# Substitutions in a minibinder against an Acetobacter O-methyltransferase

The target is an O-methyltransferase from Acetobacter.

Target sequence: MAENYVYSNDWFVSNEPVWNQIITNLKPEKILEIGSYEGRSTCFAIDCASQHKDIEVYCVDTWEGGVEHKNQNINMTSVEERFDSNVNISIKKSKNKVSMHKSKGTSDFLLAHLITSVGKNYFDMIYVDGSHQAHDVLMDAVMSFKLLKPGGVLIFDDYLWRESVNEEANPLKTPKIAIDAFLNIFSQKMHILQAPLAQIYTVKISD

Starting binder sequence: MDVNLTRLKLMDIFYGAFYAIRAAEQAEDLLDGFAREALRQGVSPQDIEDFIAIQRPYLKREGAKRAAQ

In silico complex, binder last:
């Protein structure tokens, strides 16, 4: 029975001011997170959003780890256990109802399921923080766009991420090329907010 | 100029400048390289300065994240 959050790093903490501003203004009711890891962003979103109203939160993750986690021999069972414990803390302390929808699997399958089950234009806020492989990020972006309401916020993590900082990066193994492609193609349907990197914040204008 | 296209351009240039500095402890060297390339690509000085002002408080931490990789 964990009384405190347990996180292995604090990389998300610098994003909290922007997330707080977005959530306070948007007051999202329906939130999707692709890539949850140990739940730091999940819990921050719950804590900020649920003080305004009842919320639904959908989390999609394999909890099997990406290339970077396997290279570091990270125990993903422990990561998932921390996710469950941390989220329970946020749910328990929330003044309003939090409906948690945890789905374990790959985003291609689970986002396709979401489109058929909840329909397009369902979410107020979507956070893309899954695979770093460009083809996965691009698919997550396009499917998230379909699921997102006009006026909703779509956030991408890891714009500056590379597998190795000291070697020539393979662009196909980075989120950047996919995020660039998506935003260039959808530029008339999205608005890019001015905010600190490495996250990219956007607003859906229209279908 | 289209605001989205300007922001996309600045994001791309920042990515390049971020990885051009190997030791990542000199935030002003990064910002100087960024500004020079953005000017070369035709971005207005005001848009460049607005972008830099937003990034500057976060540069030490992003450099630390890169070094930890």

All structures and outcomes described here are computed predictions, and none comes from an experiment.

## Helices 1 and 3 at the target surface

The first mutant changes the binder's L to E at position 5 and Y to E at position 15, and predicted binding is improved over the start. Both positions lie in helix 1. L5 only grazes target N184, and E5 has no stable partner. Y15 rests against target L160, R162 and K176 and hydrogen-bonds to R162, whereas E15 keeps the packing on L160 and K176 and forms a salt bridge with K176. An acid plausibly suits this basic patch, although the two substitutions cannot be separated. Both are carried forward, and this mutant becomes the reference, the design on which new mutants are built and against which they are judged.

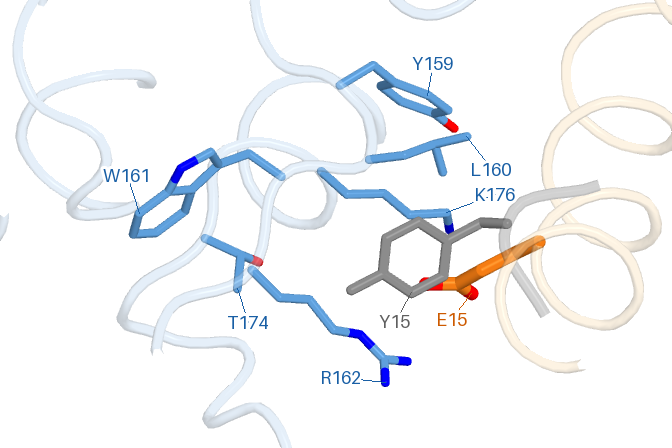
Y to E at position 15 near target L160, R162 and K176, with the old side chain gray, the new one orange and target residues blue. In every panel, a dashed line is a polar contact in that particular model; only those that persist from model to model count as bonds in the text.

Combining Y to I at position 19 with Q to N at position 55 is predicted to be very harmful. In the reference, Y19 of helix 1 packs against target L160 and R162 and hydrogen-bonds to both, while Q55 of helix 3 bonds to the backbone of target A195 and L197. The mutant cannot be placed reliably, so its contacts are unknown. Isoleucine lacks a hydroxyl and asparagine has a shorter reach than glutamine, so either could cost hydrogen bonds.

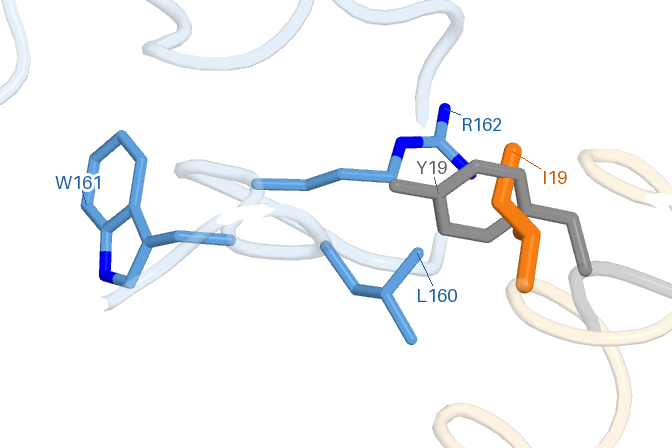
Y to I at position 19, beside target L160, W161 and R162.

With R to H at position 7 and R to K at position 61, predicted affinity decreases sharply. R7 of helix 1 lies along target I192 and Q194 and bonds to the I192 backbone, while R61 of helix 3 merely brushes target S14. No dependable complex emerges. Position 7 has more to lose, and the shorter histidine may not reach that backbone.

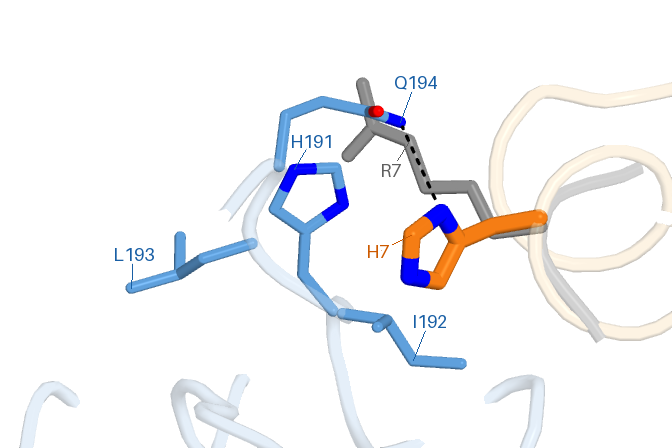
R to H at position 7, beside target I192 and Q194.

The calculation favors D to T at position 2 together with Y to R at position 58. Position 2, in a loop, makes no lasting target contact with either side chain. In helix 3, Y58 lies against target L160, L197 and A198; R58 retains the L197 contact and adds a hydrogen bond to its backbone, as arginine readily does with exposed carbonyls. Binder E15 also gains a salt bridge with target R162. These polar contacts may account for the gain, and both substitutions enter the reference.

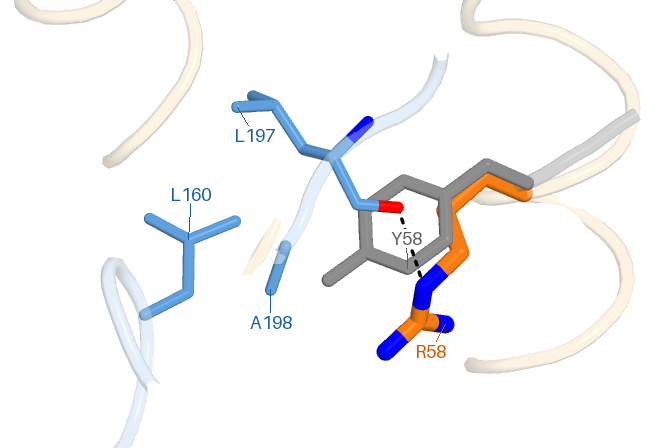
Y to R at position 58, beside target L160, L197 and A198.

## The aromatic end of helix 1 and the target loop at L160

Predicted binding is greatly reduced by F to L at position 18 with Y to E at position 19. Both original rings cover target L160, and Y19 also engages target R162. Although glutamate could in principle pair with that arginine, the mutant has no trustworthy bound arrangement. Removing two neighboring rings may leave too little nonpolar surface for L160.

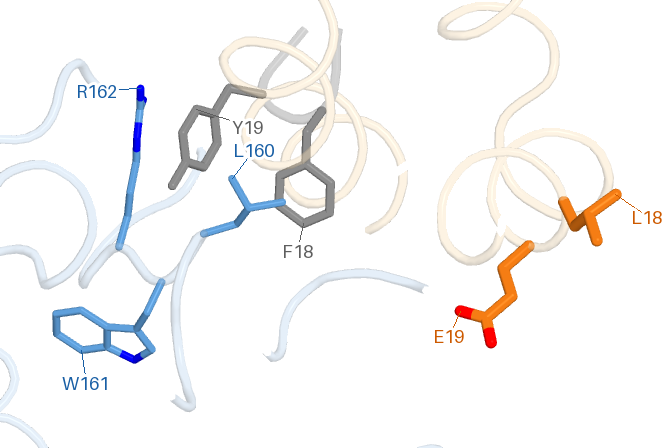
F to L at position 18 and Y to E at position 19, overlaid on the earlier design's pose near target L160, W161 and R162.

Y to I at position 19, now paired with R to F at position 58, is strongly disfavored by the calculation. The mutant's placement is uncertain, but neither new side chain can reproduce the hydrogen bonds from Y19 to target L160 and R162 or from R58 to target L197. Either loss could contribute.

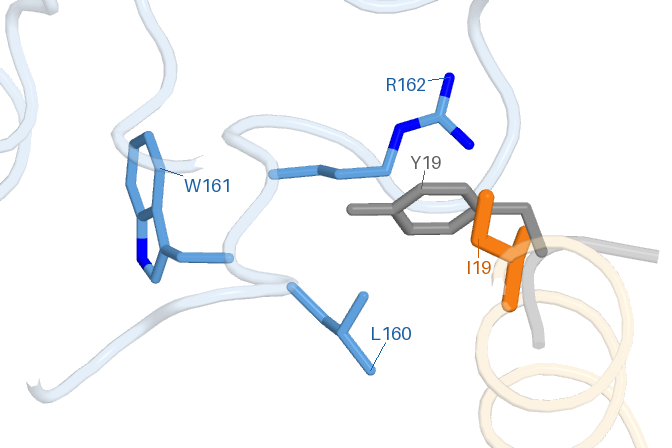
Y to I at position 19, with target L160, W161 and R162.

A mutant with F to V at position 18 and R to F at position 66 shows a large decrease in predicted affinity. F18 leans on target L160, whereas R66 of helix 3 only skims target V165. The new contacts cannot be assigned with confidence. The smaller, branched valine may cover L160 poorly, and it is also a weaker helix former.

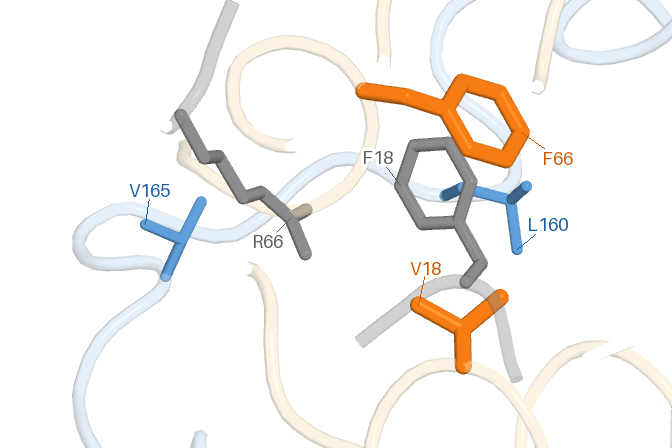
F to V at position 18 and R to F at position 66, overlaid on the earlier design's pose near target L160 and V165.

Changing E to Y at position 15 and F to Y at position 18 is predicted to be severely harmful. Tyrosine cannot keep the salt bridges from E15 to target R162 and K176, and at position 18 it adds a hydroxyl to a ring that meets the nonpolar target L160. No reliable complex is obtained. Because the starting design accommodates Y15, suspicion falls more on position 18.

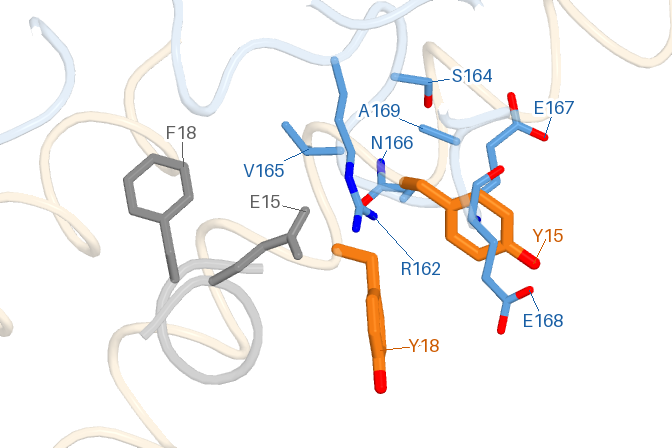
E to Y at position 15 and F to Y at position 18, overlaid on the earlier design's pose with target R162, V165 and N166.

## The start of helix 1 and the target strand at I192

R to H at position 7 combined with Y to I at position 19 greatly reduces predicted binding. In the reference, R7 bonds to the backbone of target I192 and Y19 to that of target L160. The mutant's binding mode is unresolved, and loosening both ends of helix 1 at once is one possible cause.

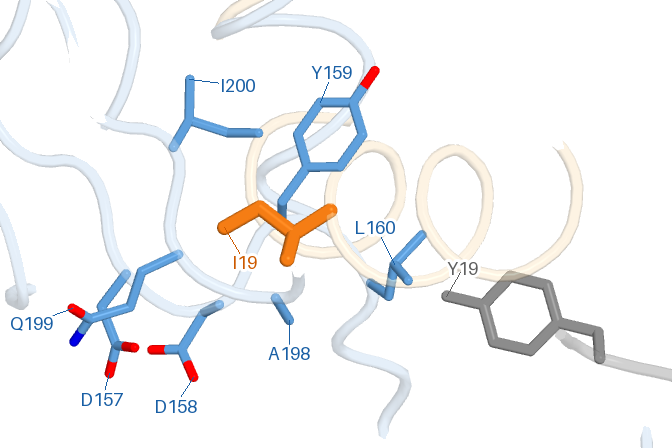
Y to I at position 19, overlaid on the earlier design's pose with target Y159, L160 and I200.

The calculation strongly disfavors L to A at position 8 with R to M at position 22. L8 nestles against target L183, N184 and I192, while the loop residue R22 has only a glancing contact with target V165. The mutant gives no convincing complex to inspect, but alanine would probably leave the largely nonpolar site around L8 underfilled.

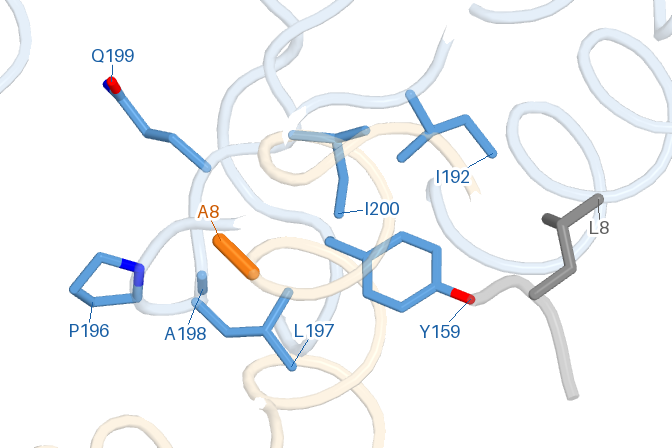
L to A at position 8, overlaid on the earlier design's pose with target Y159, I192 and I200.

## The target loops at L160 and L197

Predicted affinity decreases with F to Q at position 51 and R to Y at position 58. In helix 3, position 51 trades a marginal contact with target L197 for one with Q194. Y58 packs against target S14 and P196 and bonds to the S14 backbone, giving up the hold of R58 on L197. Binder F18 gains contact with L197, but L8 loses target N184, and D12 loses its salt bridge to target K176 as well as its proximity to the like-charged D180. A less well seated helix 1 may underlie the decline.

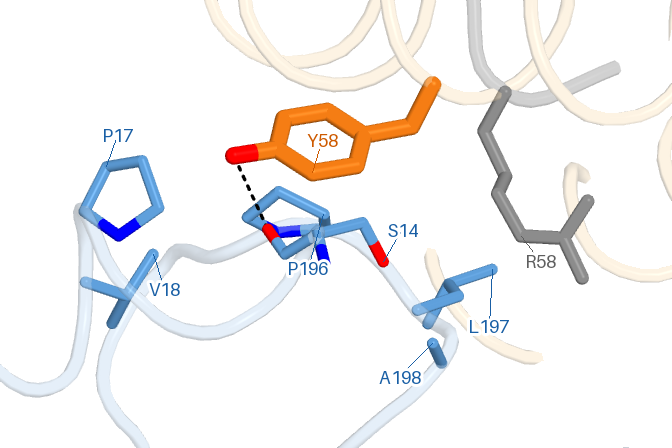
R to Y at position 58, beside target S14, P196 and L197.

E to Y at position 15 with A to P at position 24 is predicted to be helpful. The restored Y15 packs against target L160 and K176 without the glutamate's salt bridges, and position 24, in helix 2, has no persistent target contact before or after. Binder Y19 gains a hydrogen bond to the backbone of target R162 and packing against V165, while R58 lets go of target L197. Proline near the beginning of helix 2 might stiffen the connection from helix 1 and help position Y19, though its effect is not isolated. Both substitutions are carried into the reference.

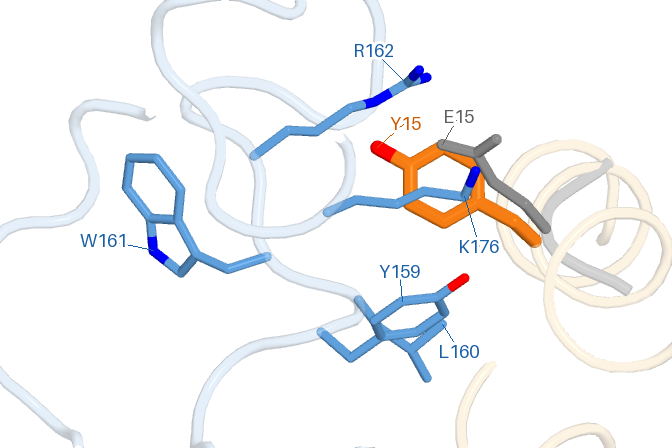
E to Y at position 15, beside target L160, R162 and K176.

Predicted binding is reduced by M to L at position 11 with Y to M at position 15. L11, in helix 1, keeps the methionine's contacts with target Y159 and I200 and adds L197, and M15 still meets target L160 and K176. Binder R58 regains its hold on L197, but F14 loses target L160, and Y19 loses target V165 and its bond to the R162 backbone. The weaker fit along the L160 loop appears to outweigh the gains at L197.

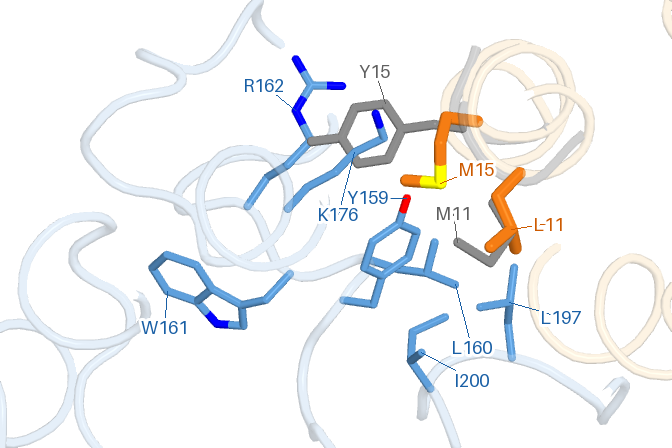
M to L at position 11 and Y to M at position 15, among target Y159, L160, K176 and I200.

The mutant carrying Y to D at position 15 and F to V at position 18 is disfavored by the calculation. D15 retains packing on target L160 and K176 and forms a salt bridge with R162, and V18 still touches L160. However, binder F14 and Y19 both lose their packing against L160, and Y19 also loses its bond to that backbone. A new charge pair seemingly does not make up for poorer coverage of this leucine.

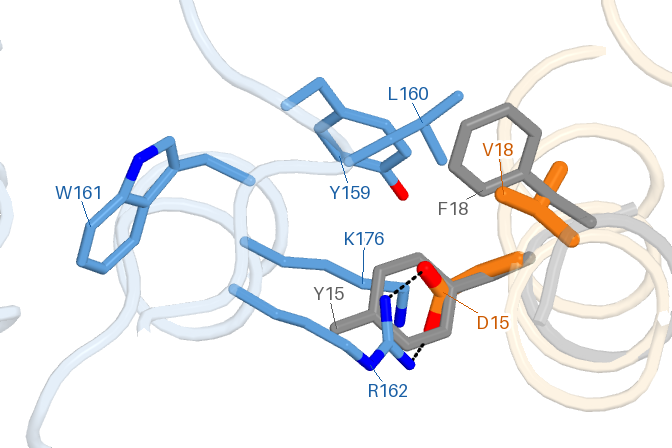
Y to D at position 15 and F to V at position 18, beside target L160, R162 and K176.

Y to I at position 19 with R to E at position 36 leaves predicted binding essentially unchanged. I19 keeps only the packing against target R162, giving up the tyrosine's backbone hydrogen bonds and its contacts with L160 and V165. Position 36, in helix 2, has no stable target partner in either form. The contacts do not explain this tolerance. The earlier losses with I19 may therefore reflect the accompanying substitutions or the earlier background of E15 and A24. The reference is retained.

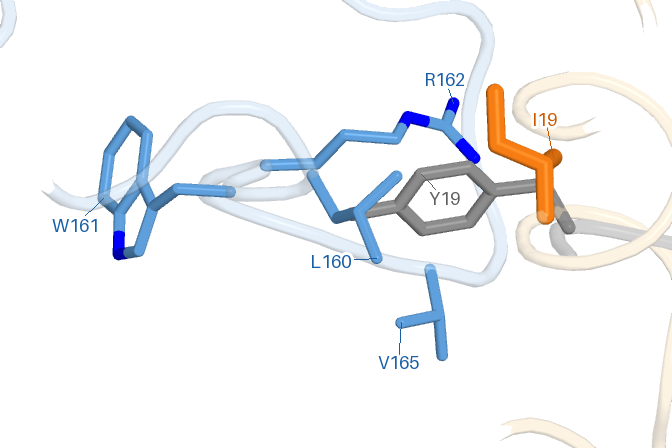
Y to I at position 19, beside target L160, R162 and V165.

R to H at position 22 with I to L at position 54 is predicted to be harmless, with no clear benefit. H22 drops the arginine's faint contacts with target V165 and N166. In helix 3, L54 lies against target Q194, A195 and P196 just as I54 does, suggesting that this surface accepts either aliphatic shape. Neither substitution is carried forward.

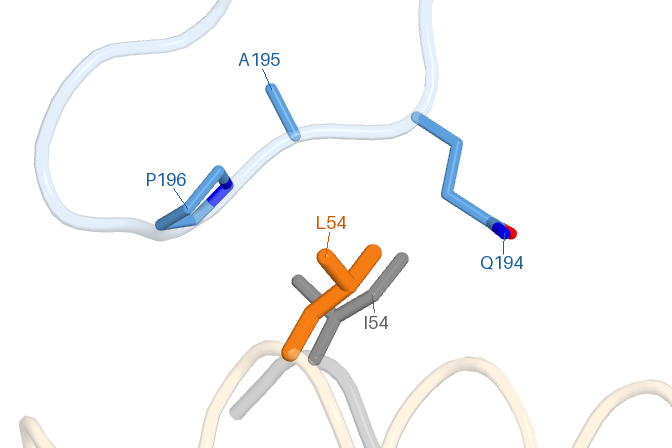
I to L at position 54, beside target Q194, A195 and P196.

## The interface as a whole

The best design of the series is the reference that acquired P24, and its predicted binding is greatly improved over the start. It differs by D to T at position 2, L to E at position 5, A to P at position 24 and Y to R at position 58, with position 15 back at tyrosine. Its interface is modelled with confidence, yet none of these four residues makes a steady target contact there, so their benefit may be indirect.

Final binder sequence: MTVNETRLKLMDIFYGAFYAIRAPEQAEDLLDGFAREALRQGVSPQDIEDFIAIQRPRLKREGAKRAAQ

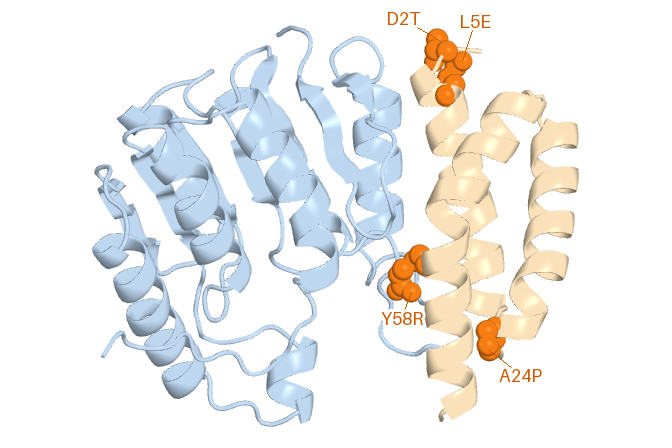
The whole final complex, with the target pale blue, the binder pale orange and side chains that differ from the start as orange spheres.

The predictions favor a binder whose helix 1 spans the target's I192 strand and L160 loop. At the strand, binder N4 and R7 supply polar side chains that bond to target backbone. Beside them, the sizeable nonpolar L8 and M11 cover target L183, I192, Y159 and I200, and binder D12 pairs with target K176. The binder's aromatic F14, Y15, F18 and Y19 then surround target L160. Glutamate at position 15 also appears in favored designs, and isoleucine at position 19 is tolerated in one background. On helix 3, isoleucine or leucine at position 54 and the backbone-bonding Q55 hold the target loop from Q194 to L197.

The predictions disfavor every mutant that replaces F18, shortens R7, L8 or Q55, or pulls F14 away from target L160, although each of these mutants carries two substitutions. Overall, they favor keeping the nonpolar cover of L160 and the hydrogen bonds to target backbone from I192 to L197, rather than adding a salt bridge at the expense of that fit.